Designing a minibinder for bacterial methylenetetrahydrofolate reductase

The chemical problem at this site on methylenetetrahydrofolate reductase, an enzyme of folate metabolism, is to satisfy a mixed surface. Strand backbone offers hydrogen bonds, nonpolar side chains need cover from water, and charged groups lie close by.

The target: MGASVTPFYDPVELQIIKMQKKIKAGAKFFQTQAVYDPQILKNFKQKTEEHHIQTKILAGIIPLKSPGMANYMNKNVPGIHVPEEIIERLRKAQDKQKEGLKIAAELIQQIKEQNLADGVHIMAIGAEENVPLLLDLSNL

The starting 76-residue binder: MKFSALMKDKNGTVLFEGKYDKSPSELLKKLKKVKSLKPEDKEFLEEAFKTAEDEGTVVIIWLLGNTAVVYINFIR

Modelled complex:
């Protein structure tokens, strides 16, 4: 069975404790809240290794449809942080939804190439028809 | 509910692919036949695919250089 974890929450040590408890309870893998900064995952992975946690982690991906969506999530969704540079990239884009897919594809590629997680789980939230394009952009 | 699965090795060679209807049982049979996967990795993939089905999400998983992609087509 899978369980949830939130790498952006501070202090991260509480997430480590939750993971240890859930592993004892039978969790086979963990899914993170959506991540927009690979450094958050890198730091989180280092913490799991320091605590000798050997589990599979799927990094959360939510493609952004607009800068408004990004601002809404920053304000209202616990554990999500979309960096300002990503929001500005969306503001400048002519096709914001397509730019959001490019951003998601870049994140997926970074996570894979830097081995920051064992995979991703993608929450397309009302835009499921764009998943094939996202997979193509991710070179998968 | 329908979903698609694809698994490639590290060289890009397709190990299996297919489309499934409502149940992952046929996918799990194919996973059992992939001898390069450890039992715990097969269990992980099974649980991740079930979770993806339950949540209506796409999962992309990297194991020993292999890539497994599962996504769910929501057709009404």
């Amino acid at each position: 069975m899978g369980a949830s974890v939130t790498p952006f929450y501070d202090p991260v040590e509480l997430q480590i404790i939750k993971m240890q408890k859930k592993i004892k309870a039978g969790a086979k893998f963990f899914q993170t809240q959506a991540v927009y900064d690979p450094q958050i995952l890198k730091n989180f992975k280092q913490k799991t290794e320091e605590h000798h946690i050997q589990t599979k982690i799927l990094a959360g991906i939510i493609p952004l449809k607009s800068p408004g969506m990004a601002n809404y999530m920053n304000k209202n969704v616990p554990g999500i942080h979309v960096p300002e540079e990503i929001i500005e990239r969306l503001r400048k884009a002519q096709d914001k939804q397509k730019e959001g897919l490019k951003i998601a594809a870049e994140l997926i590629q970074q996570i894979k190439e830097q081995n920051l997680a064992d995979g991703v789980h993608i929450m397309a939230i009302g835009a499921e028809e764009n998943v094939p394009l996202l997979l193509d952009l991710s070179n998968l | 509910m329908k979903f698609s699965a694809l698994m490639k090795d590290k060289n890009g060679t397709v190990l299996f692919e297919g489309k499934y209807d409502k149940s992952p049982s046929e996918l799990l049979k194919k996973l059992k036949k992939v001898k390069s996967l450890k039992p715990e990795d097969k269990e992980f993939l099974e649980e991740a695919f079930k979770t993806a089905e339950d949540e209506g999400t796409v999962v992309i998983i990297w194991l020993l250089g292999n890539t497994a992609v599962v996504y769910i087509n929501f057709i009404r």

Every structure and outcome here is a computer prediction, unconfirmed by experiment. Each mutant is built on and compared with the working design, the best so far. Substitutions are always in the binder, and target residues are marked as such.

At the start, the binder's second helix lies against target K28, F29 and K56. Its third strand pairs with target D118 through I122, while its fourth reaches target E128, V131 and L135.

1. Q: In which direction is A48->P + T51->K predicted to push binding? A: Downward. Both helix positions originally rest against target F29. P48 keeps that contact and adds target L58, while K51 turns to target Q31, which loses its hydrogen bond from binder E55. Proline may strain the helix, and lysine may suit the aromatic neighbor poorly. Both are discarded.

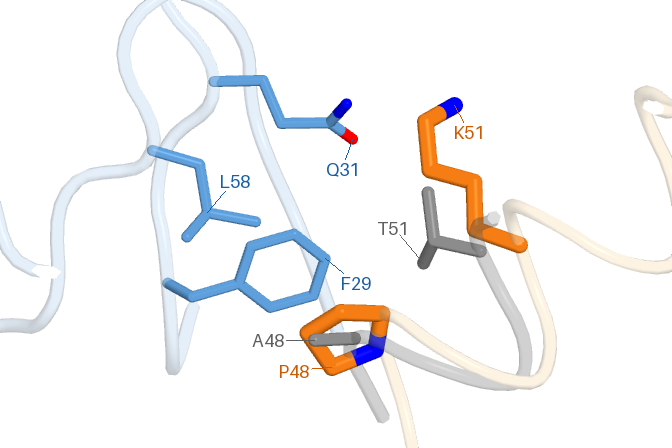
A48->P + T51->K near target F29, Q31 and L58, with old side chains gray, new ones orange and target residues blue. In every panel, a dashed line is a polar contact in that particular model; the text counts only contacts that most of the models share.

2. Q: Is A48->K + Y71->F predicted to be affinity-enhancing, affinity-reducing or neutral? A: Affinity-reducing. K48 reaches beyond target F29 to L58 and hydrogen-bonds to target Q31, but binder T51 and E55 lose their holds on that patch. On the fourth strand, F71 gives up target V131 and merely grazes target L135. The long lysine may displace its neighbors.

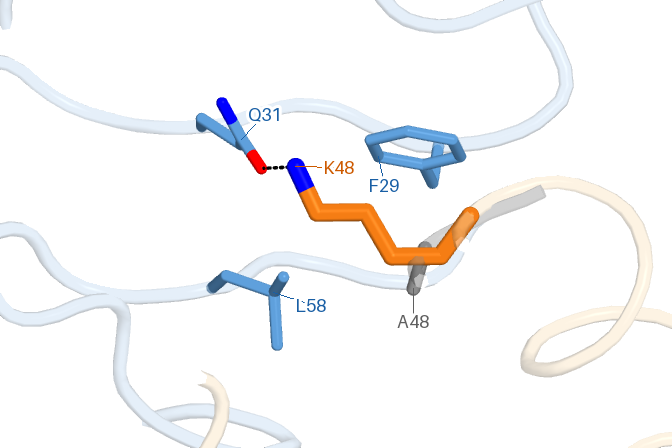
A48->K beside target F29, Q31 and L58.

3. Q: Would you expect I60->V + I61->Q to make a better or a worse binder? A: A much worse one, by prediction. In the pairing strand, V60 keeps the backbone hydrogen bond to target V120 but no longer reaches target L135 and L140. Polar Q61 loses isoleucine's packing against target L58. Both changes plausibly leave nonpolar surface less well covered.

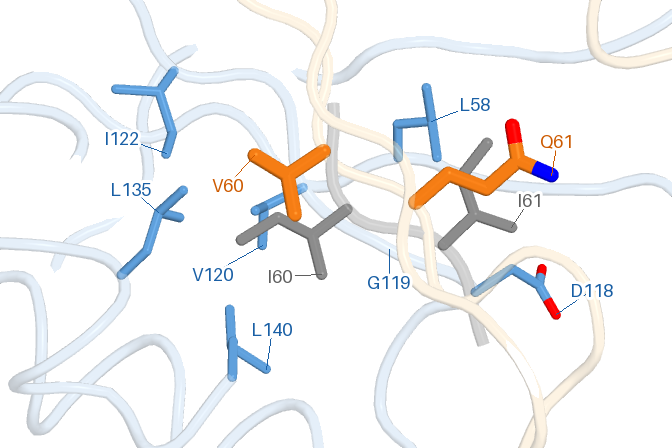
I60->V + I61->Q among target L58, V120, I122, L135 and L140.

4. Q: Does E43->D + A48->L leave predicted affinity intact? A: No, it drops. The shorter D43 loses the salt bridge to target K28. L48 still meets target F29, but binder E55 again loses target Q31. That loss has accompanied each replacement of A48 so far, hinting that this spot prefers a small residue.

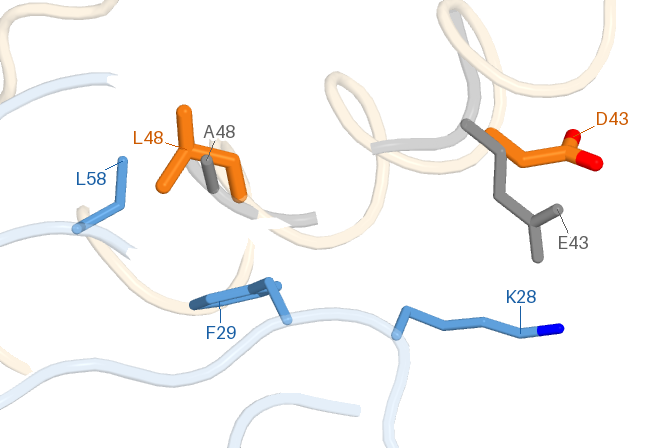
E43->D + A48->L near target K28, F29 and L58.

5. Q: Could E47->R + E55->Y boost binding in the model? A: No, it likely reduces binding sharply. R47 stays against target K28 and F29 but loses the hydrogen bond to the backbone of target M1, and Y55 abandons target Q31. Replacing an acid with a base beside a lysine may add repulsion to the cost of these lost helix contacts.

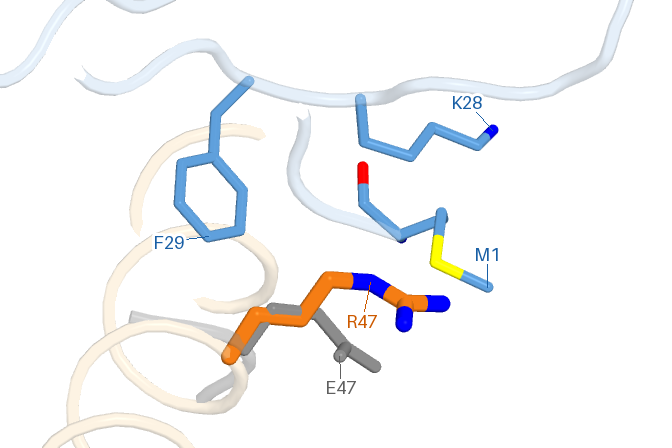
E47->R beside target M1, K28 and F29.

6. Q: How is predicted binding affected by F44->Y + I61->R? A: Very negatively. Helix residue F44 normally lies against target F29 and K56, and strand residue I61 against target L58. Both become more polar, and the mutant cannot be placed reliably on the target, so there are no new contacts to interpret.

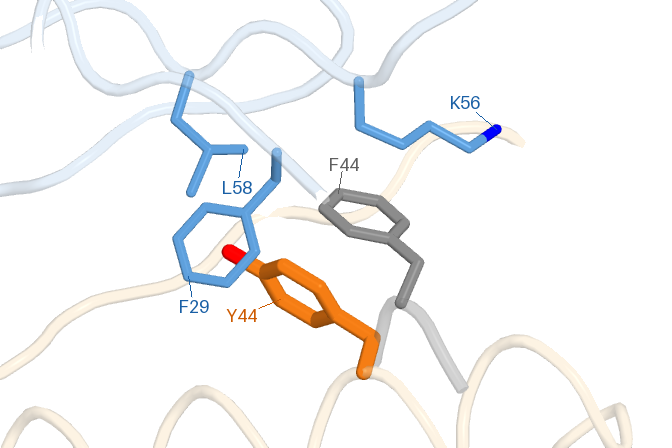
F44->Y with target F29, K56 and L58.

7. Q: In which direction is E43->D + F44->Y predicted to push binding? A: Nowhere; it stays about level, and neither is kept. Y44 preserves the ring's contacts with target F29 and K56, while the salt bridges from binder 43 to target K28 and binder D41 to target K56 disappear. This tolerance casts suspicion on I61->R in mutant 6 and A48->L in mutant 4.

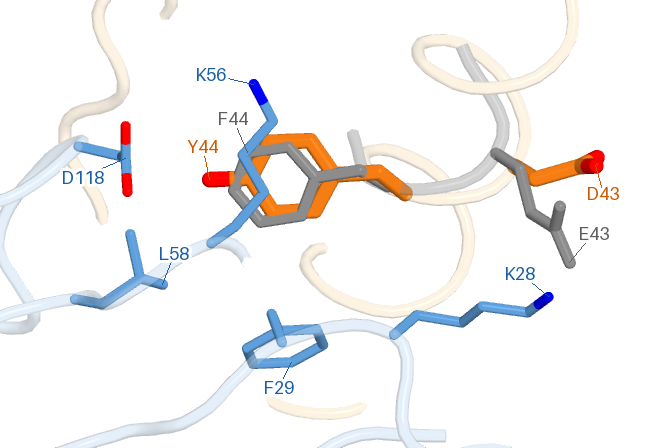
E43->D + F44->Y near target K28, F29 and K56.

8. Q: Is F44->H + E47->R predicted to be affinity-enhancing, affinity-reducing or neutral? A: Strongly affinity-reducing. No dependable bound arrangement emerges. Both original helix residues touch target F29, and the smaller, more polar histidine may cover it poorly. E47->R also appears in an earlier large loss, so blame cannot be divided.

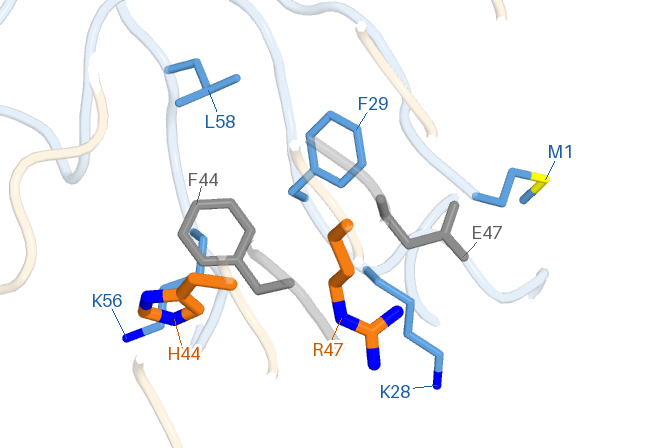
F44->H + E47->R with target M1, K28, F29 and K56.

9. Q: Would you expect K8->R + F44->H to make a better or a worse binder? A: A far worse one, by prediction, again with uncertain placement. K8, on the first strand, only brushes target L140, and arginine preserves its charge. The likelier cause is histidine replacing the nonpolar ring against target F29.

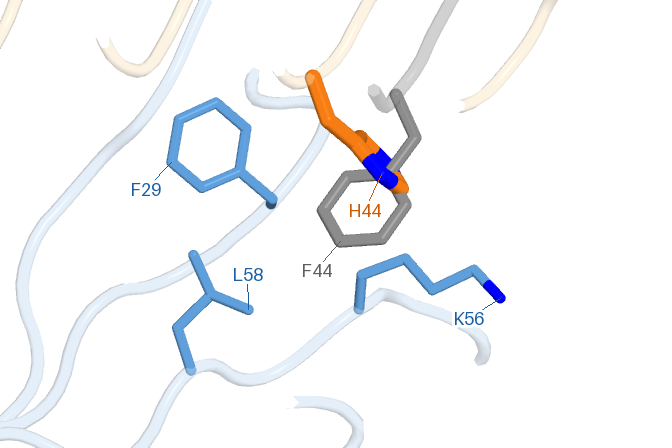
F44->H with target F29, K56 and L58.

10. Q: Does E43->L + F74->Y leave predicted affinity intact? A: Yes, roughly intact, and the working design stands. L43 lets go of target K28, while Y74, on the fourth strand, trades packing against target E128 for a hydrogen bond involving backbone. The salt bridge at 43 again looks dispensable, perhaps because water competes for such charges.

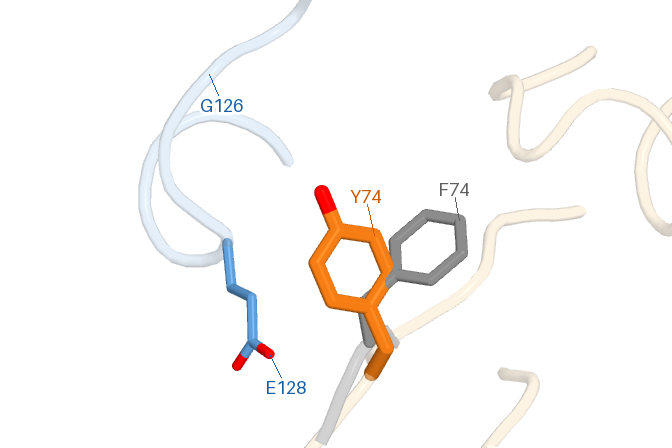
F74->Y near target G126 and E128.

11. Q: Could D41->W + L63->F boost binding in the model? A: Yes, it likely boosts binding greatly, and both enter the working design. W41 loses the salt bridge to target K56 and only skims it. The binder shifts, and F63, at a previously marginal strand position, takes over W62's role: it nestles against target I111, K112, D118 and G119, with a backbone hydrogen bond to D118. This seating plausibly drives the gain, though neither substitution is tested alone.

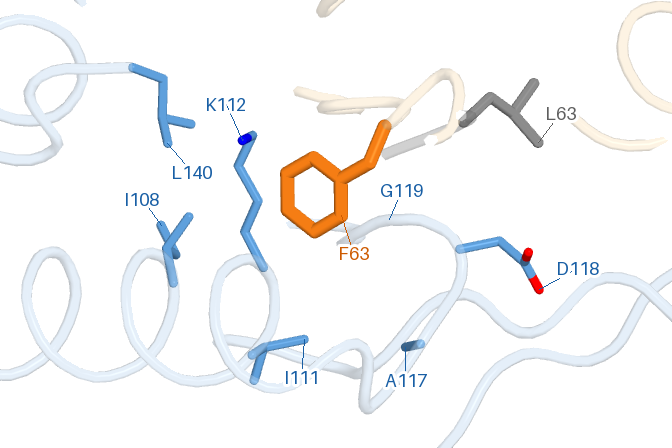
L63->F near target I108, I111, K112 and D118, with the old binder overlaid on the new pose.

12. Q: How is predicted binding affected by E47->M + Y71->W? A: Very negatively. Methionine still touches target K28 and F29 but cannot reproduce E47's hydrogen bonds to the backbone of target M1, G2 and K28. Y71, which since the shift lies against target L135 and L140, becomes a bulkier ring with no lasting contact. Either loss could matter.

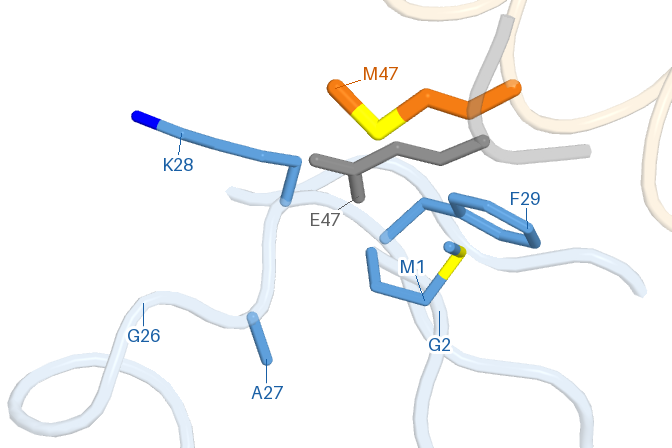
E47->M near target M1, G2, K28 and F29.

13. Q: In which direction is V59->S + F63->L predicted to push binding? A: Steeply downward. In the pairing strand, S59 loses both packing and the backbone hydrogen bond with target I122. L63 keeps its backbone bond to target D118 but falls short of target I111. Leucine probably underfills the space phenylalanine occupies, while serine may loosen the pairing.

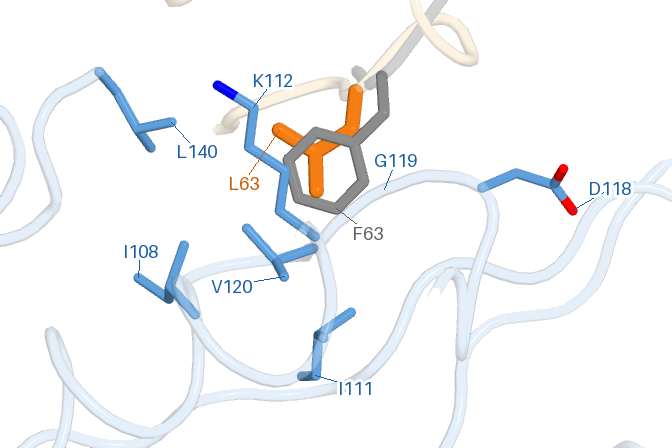
F63->L among target I108, I111, K112 and D118.

14. Q: Is V59->A + W62->L predicted to be affinity-enhancing, affinity-reducing or neutral? A: Affinity-enhancing, and both are carried forward. A59 releases target V131 but keeps its packing and backbone bond with target I122, and binder V58 gains contact with target I122 and M123. Position 62 makes only glancing contact near target D118 and G119, before and after. Less bulk may let the strand settle closer.

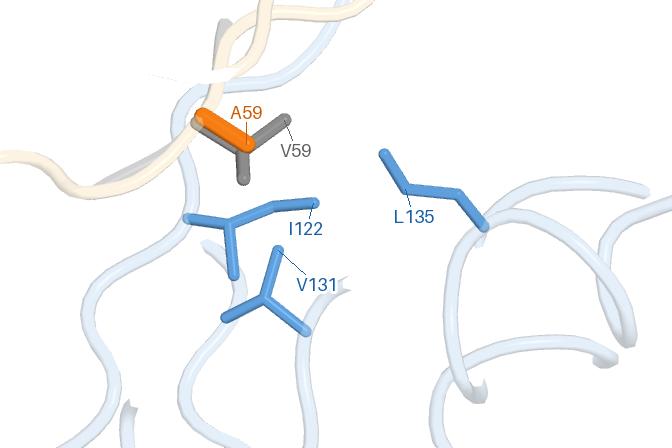
V59->A near target I122, V131 and L135.

15. Q: Would you expect T57->I + Y71->K to make a better or a worse binder? A: A much worse one, by prediction. Loop residue 57 still touches target H121. K71 hydrogen-bonds to the backbone of target L135 and L140 but loses tyrosine's packing against L135. Farther away, the binder helix loses contacts with target K28 and F29, which the local changes do not readily explain.

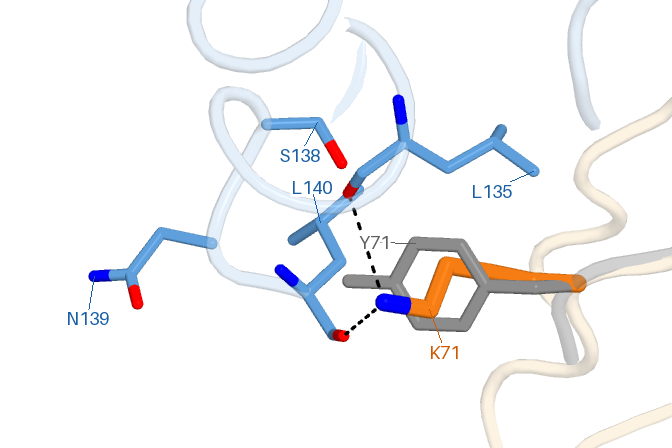
Y71->K near target L135, N139 and L140.

16. Q: Does V58->N + Y71->K leave predicted affinity intact? A: Yes, approximately, and neither is adopted. N58 preserves strand pairing with target I122 and exchanges much of valine's packing for a hydrogen bond to the backbone of target A124. K71 now both touches and hydrogen-bonds to target L135 and L140. T57->I may therefore explain the preceding loss, unless N58 is compensating here.

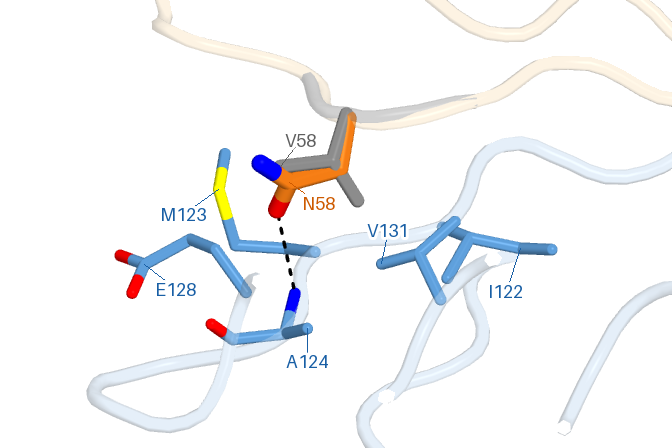
V58->N beside target I122, A124 and V131.

17. Q: Could A59->L + Y71->N boost binding in the model? A: No, it likely reduces binding greatly. L59 adds contact with target V131, but the short N71 retains only target L135, losing packing and a hydrogen bond at target L140. The helix also loses contacts with target K28, F29 and Q31. Extra bulk at 59 may push the binder out of position.

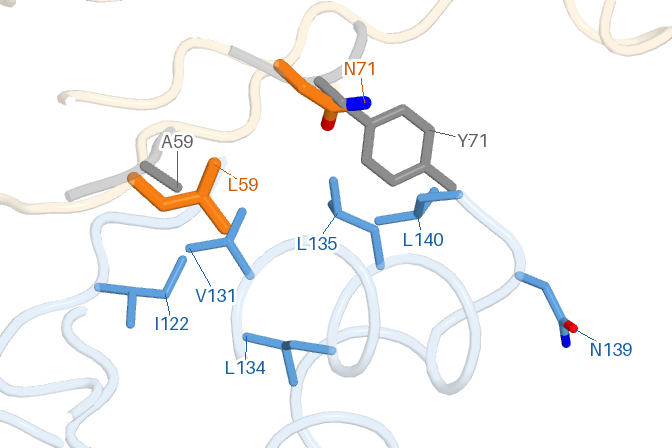
A59->L + Y71->N near target I122, V131, L135 and L140.

18. Q: How is predicted binding affected by F44->H + A48->V? A: Negatively. H44 leaves target F29, K56 and L58 for target K28, and binder E43 loses its salt bridge there. V48 still touches target F29. The result fits the earlier indications that this helix face favors a large, mostly nonpolar ring at 44 and little bulk at 48.

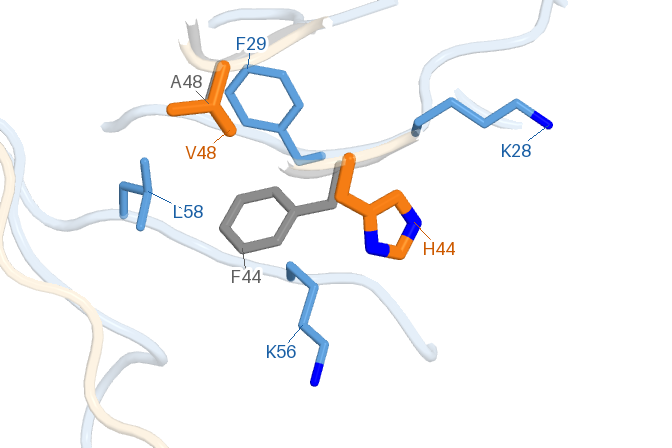
F44->H + A48->V near target K28, F29, K56 and L58.

19. Q: In which direction is A59->V + Y71->F predicted to push binding? A: Far downward. V59 keeps alanine's contacts with target I122, but binder V58 loses its packing against target I122, M123 and A124, suggesting crowding. Lacking a hydroxyl, F71 cannot form the hydrogen bond to target L140, and its packing disappears too.

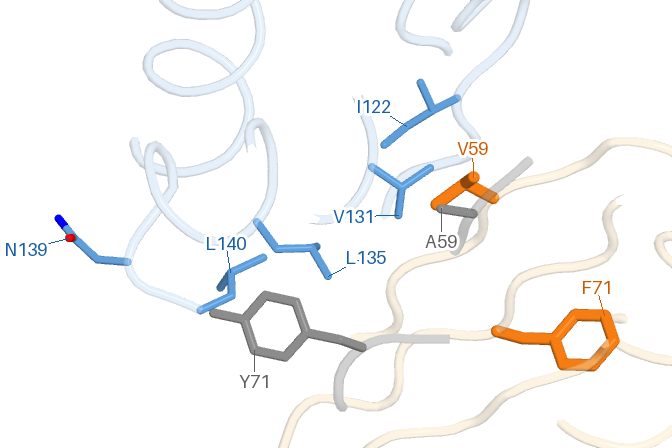
A59->V + Y71->F near target I122, L135 and L140.

The best design overall is mutant 14, which carries D41->W + V59->A + W62->L + L63->F and is predicted to bind far better than the start, with a confidently modelled interface.

Its sequence: MKFSALMKDKNGTVLFEGKYDKSPSELLKKLKKVKSLKPEWKEFLEEAFKTAEDEGTVAIILFLGNTAVVYINFIR

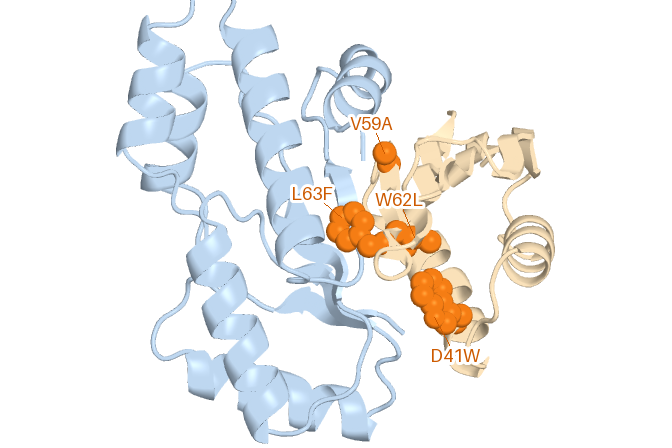
The whole final complex, with the target pale blue, the binder pale orange and side chains that differ from the start as orange spheres.

What does this target want? The predictions favor a binder strand paired with target D118, V120 and I122. Along it, F63 supplies an aromatic ring beside target I108 and I111, I61 supplies nonpolar bulk toward target L135 and L140, and a small alanine suits 59. On the neighboring strand, position 71 seems to need both reach and a hydrogen-bond donor for target L140, as tyrosine and, in one pairing, lysine provide.

On the helix, they favor phenylalanine or tyrosine at 44 and alanine at 48 against target F29, with glutamates at 47 and 55 to hydrogen-bond to the target's M1 backbone and Q31. The salt bridges at 41 and 43 appear expendable. They disfavor histidine at 44, bulk at 48 or 59, polar residues at 61, leucine at 63 and loss of the acid at 47. Because every mutant carries paired substitutions, these preferences remain inferences.